# Reading an antibody interface with a plasmid stabilization protein

The starting design is an antibody Fv that lies against a largely helical surface of its target, a plasmid stabilization protein from Bacteroidota. All structures and changes in binding described here come from computation, not from measurement.

Target sequence: MALKIRWSKSAEQGYANIVSYLEEEWTEKEVSKFIRETSHFFELLKKNPNMLQKSMSHRNLYRGPINRLTILTYQYNPIKNEIILVNIRSSRKNPLK

Starting design: VH: QVQLQESGPGLVKPSETLSLTCTVSGFSVSFSTLHWVRQAPGKGLEWLGVIIVGIIIAYNTPFTSRLTISVDTSKNQFSLKLSSVTAADTAVYYCARYRRFGLGHWGQGTLVTVSS VL: EIVLTQSPDFQSVTPKEKVTITCRASQSGVRSLHWYQQKPDQSPKLLIKHATELESGIPSRFSGSGSGTDFTLTINSLEAEDAATYYCQQSFGFSATFGQGTKLEIK

The two are predicted to dock like this:
Amino acid sequence: MALKIRWSKSAEQGYANIVSYLEEEWTEKEVSKFIRETSHFFELLKKNPNMLQKSMSHRNLYRGPINRLTILTYQYNPIKNEIILVNIRSSRKNPLK
Amino acid sequence: QVQLQESGPGLVKPSETLSLTCTVSGFSVSFSTLHWVRQAPGKGLEWLGVIIVGIIIAYNTPFTSRLTISVDTSKNQFSLKLSSVTAADTAVYYCARYRRFGLGHWGQGTLVTVSS
Amino acid sequence: EIVLTQSPDFQSVTPKEKVTITCRASQSGVRSLHWYQQKPDQSPKLLIKHATELESGIPSRFSGSGSGTDFTLTINSLEAEDAATYYCQQSFGFSATFGQGTKLEIK
């Protein structure tokens, strides 16, 4: 059974904010590049749901970079075989590179 | 030239599944942001959902239990399925491409009538 | 959940007059507010993006303004071809929300 990614509202908003920033301050080419990079990361995450750093205080909670300027927080539930994206944000005020 | 074209049955029986396909040319559906929007006769525009291909699919809240959006990258198409339809689902259905902060490219729309 | 409320719902207008349509968002911080024109039996057409930026090929008599929760579409000298229904639209996350529409008719 293939591993499924689910999105929280917080993660949806975080990703949309980064895309909107790139559309506003950069080009469609840079937006497309970001979408492609993050798509590749999510494919890798499905193959290795433990790839980012695990929380010491919360079981199945992981956090780390998608790329140089973007931080992902997610939950992995091996029983349901799913990943829940909890939060996506820039590691800086402006998500530049 | 960017073109989107909706296709599917113009008539669907109540309780059945409405199924539409948007065929795209002039760009690849891969990594594109693509929307479905409908308009009941004499009414305003109603957003149904979006796919950011390879990333996420999101639905308008009233449709979350009935609506499925999917993509076939090999055919350069994306599709809509709306289950358990009623007369209230009679509308012109549009596919549209999100481009530079807006829905800049629209299909011509296809009327789907839900009737016995 | 963002609700967009347009005003007026309907307006009968005379050519060459200045026409103003408003859109009020239920939440502030809207930067993705867009305006569309839809003529009878046609697909919607993007007019203005980001509240103020005219889409390529749109006549300069159209302009947009506003920020926060209150946005305005202006037609500075109405032409007969501008008779249509106008919609504002805003994104919040990945959700897209349309206003209810404003229909302009020629007197």

Residues are numbered sequentially along each chain, without an antibody numbering scheme. In CDR-H1, heavy Phe31 rests on target Ile35, Arg36 and Ser39. In CDR-H2, heavy Ile55 nestles among target Trp7, Tyr15, Thr38, Ser39 and Phe42, while heavy Ile56 meets target Trp7 and Glu12. CDR-H3 faces the acidic target residues Glu23, Glu24 and Glu28. Light Arg31 and His50 also reach target Glu24. In CDR-L3, light Gly93 makes a backbone hydrogen bond to target Gln13, and light Phe94 lies against target Glu12, Tyr15 and Ala16.

Each step modifies the incumbent, the best design so far, and is compared with it.

## 1. Heavy I56E + light E55M

This pair is predicted to bind far better and becomes the incumbent. Heavy Glu56 keeps the isoleucine's contact with target Trp7 but leaves target Glu12, which carries the same charge. Light position 55 has no stable contact before or after.

Elsewhere, heavy Arg99 settles against target Glu23, and heavy Arg100 gains a backbone hydrogen bond to that residue and packing against target Glu24. Heavy Ile55 gives up its backbone hydrogen bond to target Trp7 and its contact with target Thr38, and heavy Tyr98 loses a hydrogen bond to target Glu23. Seating arginines on an acidic patch may explain the gain, but neither substitution can be credited separately.

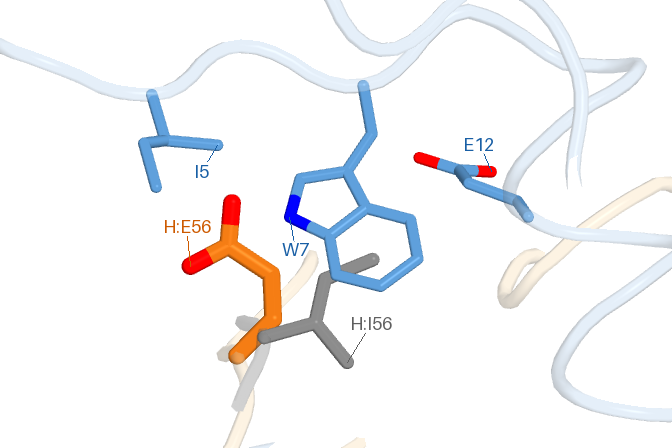
Heavy I56E near target Ile5, Trp7 and Glu12, with the old side chain gray, the new one orange and target residues blue. In every panel, a dashed line is a polar contact in that particular model; the text counts only contacts that most of the models share.

## 2. Heavy R100H + light F94H

The variant ranks far worse, so the incumbent stays. Heavy Arg100 hydrogen-bonds to target Glu23 and lies along target Glu24. Light Phe94 spans target Trp7, Glu12, Tyr15 and Ala16, with a backbone hydrogen bond to that glutamate. The variant cannot be placed reliably, leaving its contacts unknown. Histidine is shorter than arginine, mostly uncharged, and more polar than phenylalanine, so either site could suffer.

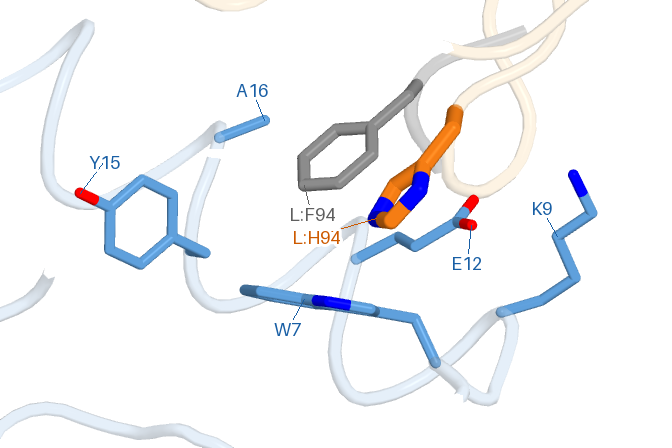
Light F94H, overlaid on the earlier pose, with target Trp7, Lys9, Glu12, Tyr15 and Ala16.

## 3. Light R31Y + F92L + G93Y

Predicted binding is far worse, and none of these is kept. Light Arg31, by now only grazing target Gln13, becomes a tyrosine with no lasting contact. Light Leu92 merely brushes target Lys9 and Glu12, whereas phenylalanine rested on the lysine. Light Tyr93 moves the backbone hydrogen bond from target Gln13 to Glu12 and leans on target Tyr15 and Ala16.

Meanwhile heavy Ile55, Glu56 and Phe101 lose target Tyr15, Trp7 and Tyr21, respectively. A large ring in place of glycine may win its own contacts by displacing others.

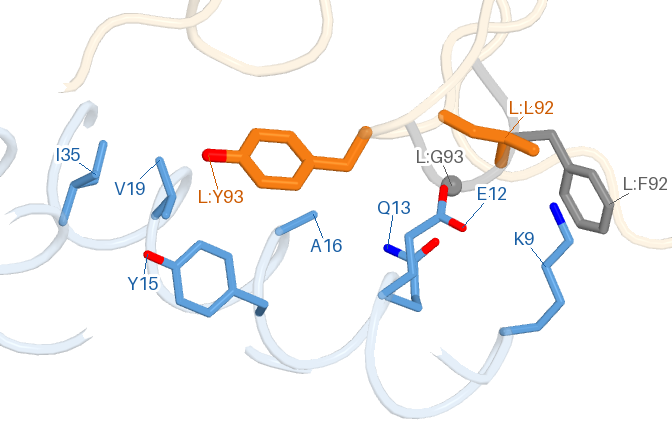
Light G93Y and F92L, with the old binder overlaid on the new pose, near target Lys9, Glu12, Gln13, Tyr15 and Ala16.

## 4. Heavy I52L + light F92Y

The change is computed to be favorable, and both substitutions carry forward. Heavy Ile52 had no persistent contact, but leucine, branching farther from the backbone, reaches target Tyr15. Light Tyr92 preserves the aromatic packing against target Lys9. The added hydrophobic contact is a plausible source of the gain, although the tyrosine may contribute too.

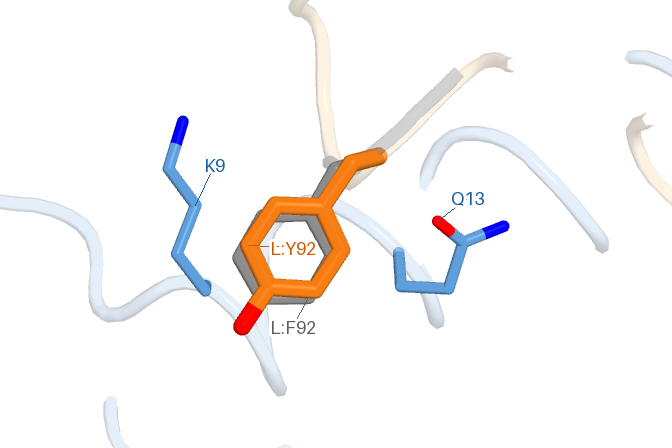
Light F92Y beside target Lys9 and Gln13.

## 5. Heavy F101H + light F94M

This combination ranks far worse and is dropped. In the incumbent, heavy Phe101 covers target Asn17, Ser20, Tyr21 and Glu24 along one helix face, while light Phe94 sits by target Trp7 and Tyr15. No dependable arrangement emerges for the variant. A smaller polar ring and a flexible methionine may be poor replacements for broad, flat hydrophobic surfaces.

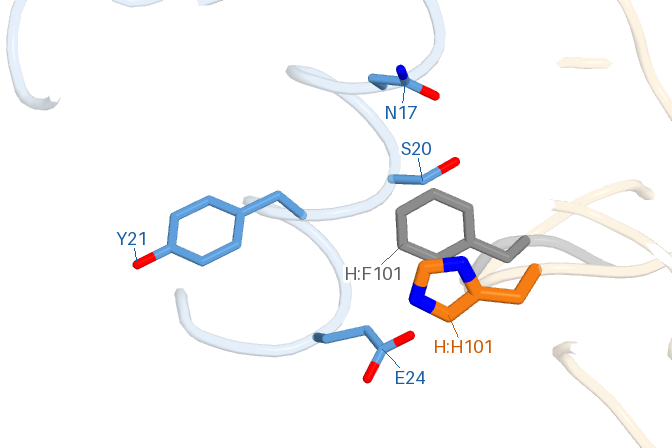
Heavy F101H, overlaid on the earlier pose, with target Asn17, Ser20, Tyr21 and Glu24.

## 6. Heavy R97Y + light G93T

These substitutions are computed to be strongly unfavorable, and the incumbent stands. The salt bridge from heavy Arg97 to target Glu28 disappears, with no stable tyrosine contact to replace it. Light Thr93 touches target Ala16 but lacks glycine's backbone hydrogen bond to target Gln13.

The binder also shifts. Heavy Leu52 moves from target Tyr15 to Ile35, heavy Arg99 and Arg100 lose interactions with target Glu23, and heavy Glu56 approaches the like-charged target Glu12. Lost charge pairing, crowding at light position 93, or both could be responsible.

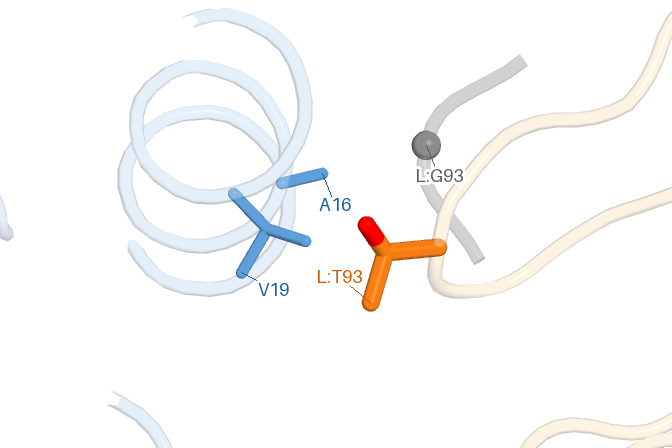
Light G93T, with the old binder overlaid on the new pose, near target Ala16 and Val19.

## 7. Light S91N + F94I

The design is predicted to bind far worse and is set aside. Light Ser91 only skims target Gln13, whereas light Phe94 is closely engaged around target Tyr15. The variant's placement is too uncertain to read. Isoleucine retains hydrophobicity but not the ring's shape or reach, which may matter here, though the asparagine cannot be excluded as a cause.

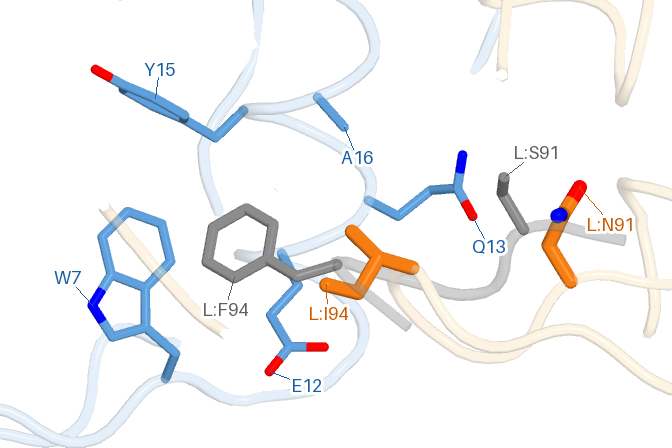
Light F94I and S91N with target Trp7, Glu12, Gln13, Tyr15 and Ala16.

## 8. Heavy F31M + R100H

The pair ranks far worse and is not retained. Heavy Met31 holds target Ile35 but loses the phenylalanine's contact with target Arg36. Heavy His100 keeps its own backbone hydrogen bond to target Glu23, yet loses the arginine side chain's bond to that residue's backbone and its packing on target Glu23 and Glu24. Heavy Phe101 also leaves target Tyr21. Thinner contact in both loops probably accounts for the decline.

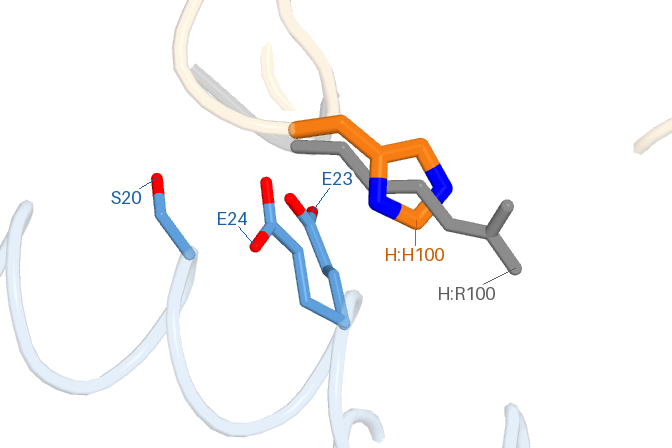
Heavy R100H beside target Ser20, Glu23 and Glu24.

## 9. Heavy F31S + light F94Y

The computed effect is strongly unfavorable, leaving the incumbent in place. With no trustworthy model of this complex, the explanation is tentative. Serine is probably too small to cover target Ile35 and Arg36 as heavy Phe31 does, and light Tyr94 would bring a hydroxyl into the largely nonpolar site around target Trp7 and Tyr15.

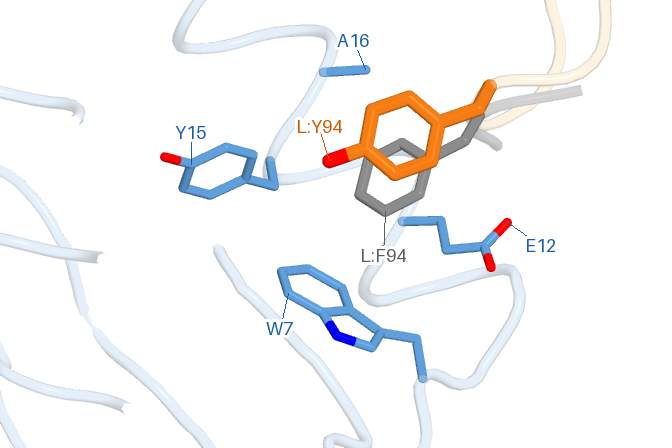
Light F94Y, overlaid on the earlier pose, with target Trp7, Glu12, Tyr15 and Ala16.

## 10. Heavy G102A + light V30G + light S91Q

This variant ranks better and becomes the incumbent. Neither heavy position 102 nor light position 30 engages the target consistently, before or after, and light Gln91 grazes target Gln13 as serine did. These contacts do not explain the gain. An effect on loop shape is possible.

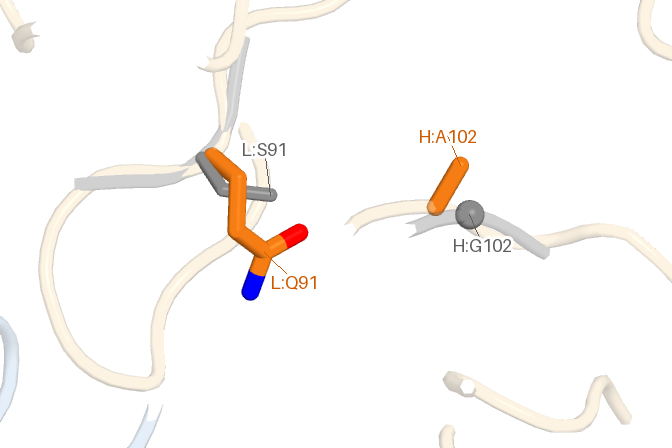
Light S91Q and heavy G102A, with no target residue near enough to be drawn.

## 11. Heavy A58D + heavy R100G + light F94Y

Binding is predicted to be far worse, so these are discarded. Where alanine had no regular contact, heavy Asp58 forms a salt bridge with target Lys9, but both it and heavy Glu56 sit near the negative target Glu12. Heavy Gly100 retains only its backbone hydrogen bond to target Glu23. Light Tyr94 loses target Trp7 and the backbone hydrogen bond to target Glu12. The new interactions, including a hydrogen bond from light His50 to target Glu24, apparently cannot offset these costs.

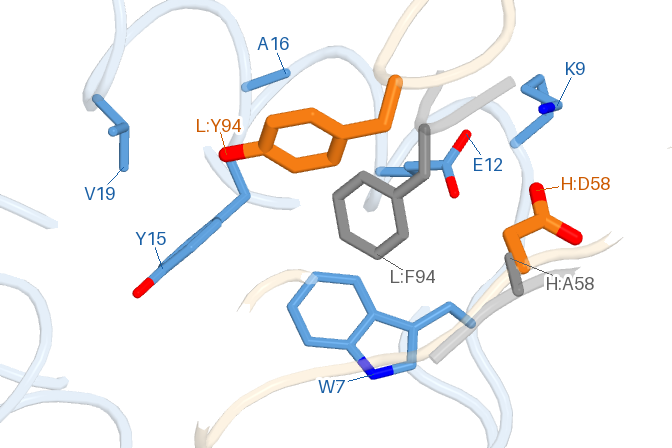
Light F94Y and heavy A58D with target Trp7, Lys9, Glu12, Tyr15 and Ala16.

## 12. Heavy F31H + light R31K

The variant ranks about the same, and the incumbent is kept. Heavy His31 lies against target Ser32, Ile35 and Arg36 just as phenylalanine does, suggesting that a polar ring can serve here. Light Arg31 now hydrogen-bonds to and rests on target Tyr21, and lysine does neither. That interaction may be dispensable, unless the substitutions offset each other.

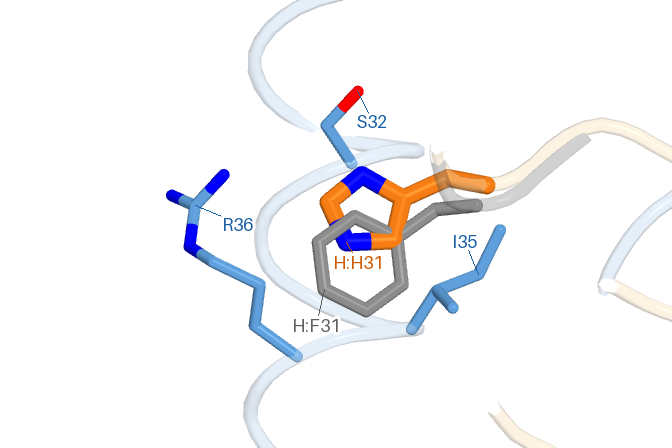
Heavy F31H beside target Ser32, Ile35 and Arg36.

## 13. Heavy L52M + R99N

This change is computed to be unfavorable and is not adopted. Heavy Met52 preserves leucine's contact with target Tyr15, while heavy Asn99 scarcely reaches target Glu23, on which arginine rested. Losing length and positive charge beside the acidic patch is a reasonable explanation, although methionine could also fit less well.

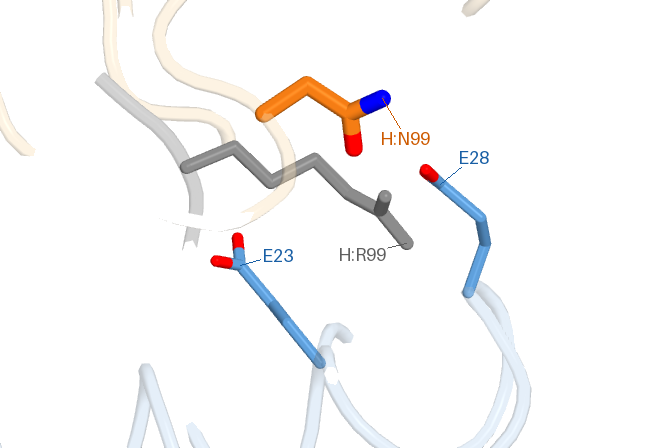
Heavy R99N with target Glu23 and Glu28.

## 14. Heavy R100Y + light Q91F

The design is predicted to bind worse, and the incumbent remains. Heavy Tyr100 keeps the packing on target Glu23 and Glu24 and its own backbone hydrogen bond, but lacks arginine's charge and side-chain bond to the target Glu23 backbone. Light Phe91, like glutamine, only brushes target Gln13, which light Arg31 now contacts. Bulk alone seems not to replace the arginine.

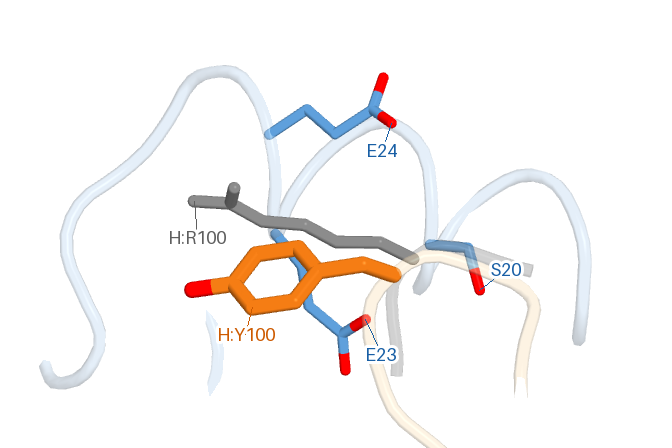
Heavy R100Y beside target Ser20, Glu23 and Glu24.

## 15. Heavy F27T + light F94V

Together these rank far worse, and neither is kept. Heavy Thr27 loses a marginal contact with target Glu28. Light Val94 still engages target Glu12 but falls short of target Trp7, Tyr15 and Ala16. Heavy Gly54 also loses its backbone hydrogen bond to target Ser39, and heavy Ile55 leaves target Ile35. The missing light-chain ring is a likely cause, though heavy Phe27 might help support its own loop.

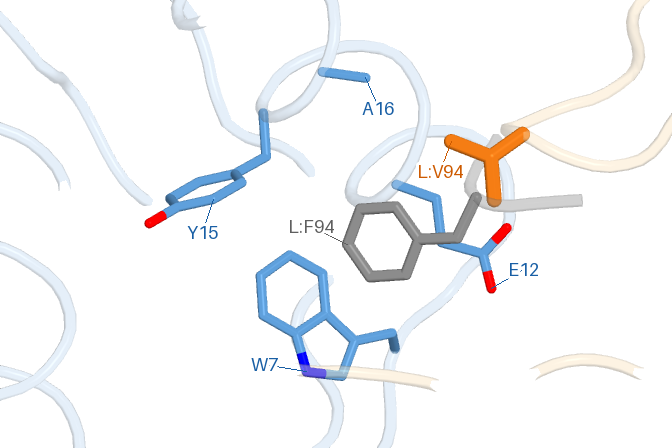
Light F94V with target Trp7, Glu12, Tyr15 and Ala16.

## 16. Heavy R100P + light F94Y

The pair is computed to be highly unfavorable and is dropped. The prediction settles on no reliable complex. Proline lacks a backbone NH and constrains the loop, so it could disrupt the hydrogen bonding of heavy position 100 to target Glu23. Tyrosine may separately disturb the fit of light position 94 near target Trp7.

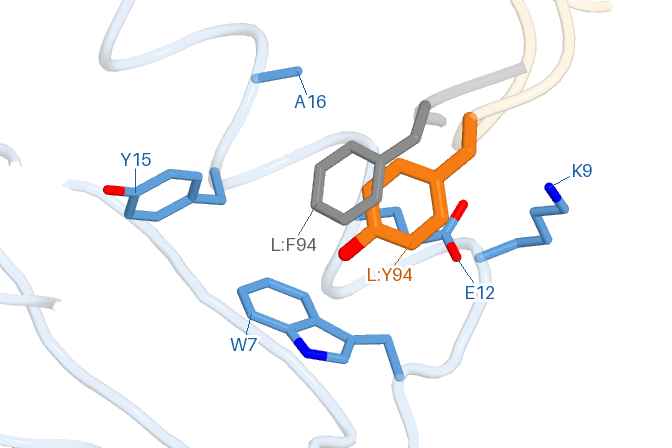
Light F94Y, overlaid on the earlier pose, with target Trp7, Lys9, Glu12, Tyr15 and Ala16.

## 17. Heavy R100H + light F94Y

This variant is predicted to bind far worse, and the incumbent holds. Heavy His100 retains its backbone hydrogen bond and its packing on target Glu23 and Glu24, but not arginine's side-chain hydrogen bond. Light Tyr94 keeps the phenylalanine's contacts except target Trp7, which was also lost in step 11. These modest differences, along with the lost charge, may matter greatly, though their shares cannot be separated.

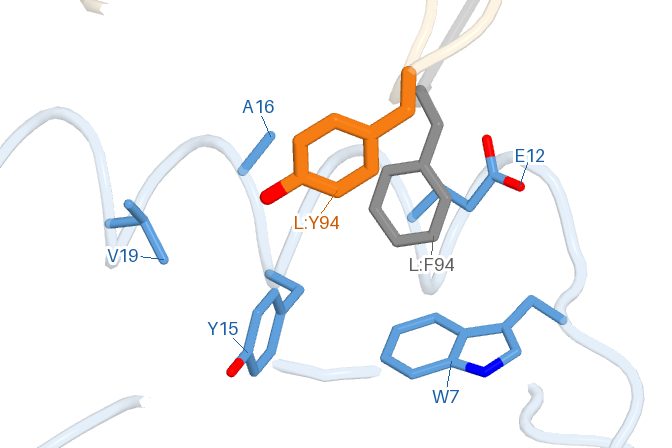
Light F94Y with target Trp7, Glu12, Tyr15, Ala16 and Val19.

## The resulting design

The best design is the incumbent from step 10, which ranks far better than the start and has a confidently predicted interface. It carries heavy I52L + I56E + G102A and light V30G + E55M + S91Q + F92Y.

Final design: VH: QVQLQESGPGLVKPSETLSLTCTVSGFSVSFSTLHWVRQAPGKGLEWLGVILVGIEIAYNTPFTSRLTISVDTSKNQFSLKLSSVTAADTAVYYCARYRRFALGHWGQGTLVTVSS VL: EIVLTQSPDFQSVTPKEKVTITCRASQSGGRSLHWYQQKPDQSPKLLIKHATELMSGIPSRFSGSGSGTDFTLTINSLEAEDAATYYCQQQYGFSATFGQGTKLEIK

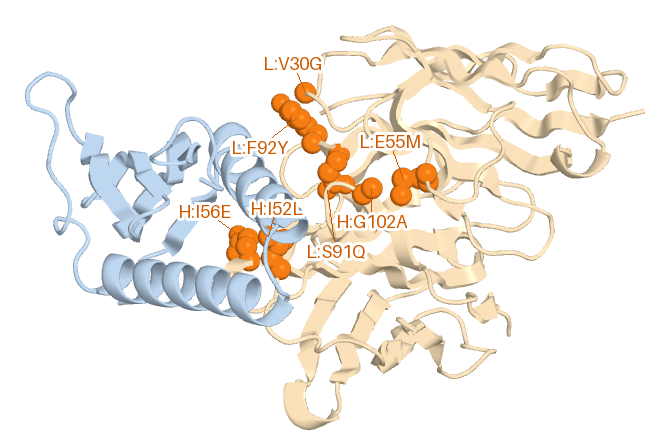
The whole final complex, with the target pale blue, the binder pale orange and side chains that differ from the start as orange spheres.

## What this target wants from a binder

The predictions favor hydrophobic coverage around target Trp7 and Tyr15, supplied by light Phe94 and the aliphatic heavy Leu52 and Ile55. At target Glu23, Glu24 and Glu28, they favor the long, positive side chains of heavy Arg97, Arg99 and Arg100. Rings cover the neighboring surfaces: heavy Phe101 by target Tyr21, light Tyr92 on target Lys9, and phenylalanine or possibly histidine at heavy position 31 by target Ile35. Glycine at light position 93 preserves the backbone hydrogen bond to target Gln13.

The predictions argue against replacing light Phe94, even with tyrosine, removing the CDR-H3 arginines, enlarging light Gly93, or crowding target Glu12 with negative charge. Because every substitution came with others, these preferences are inferences, best supported at light position 94 and heavy position 100, where varied replacements all accompany worse predicted binding.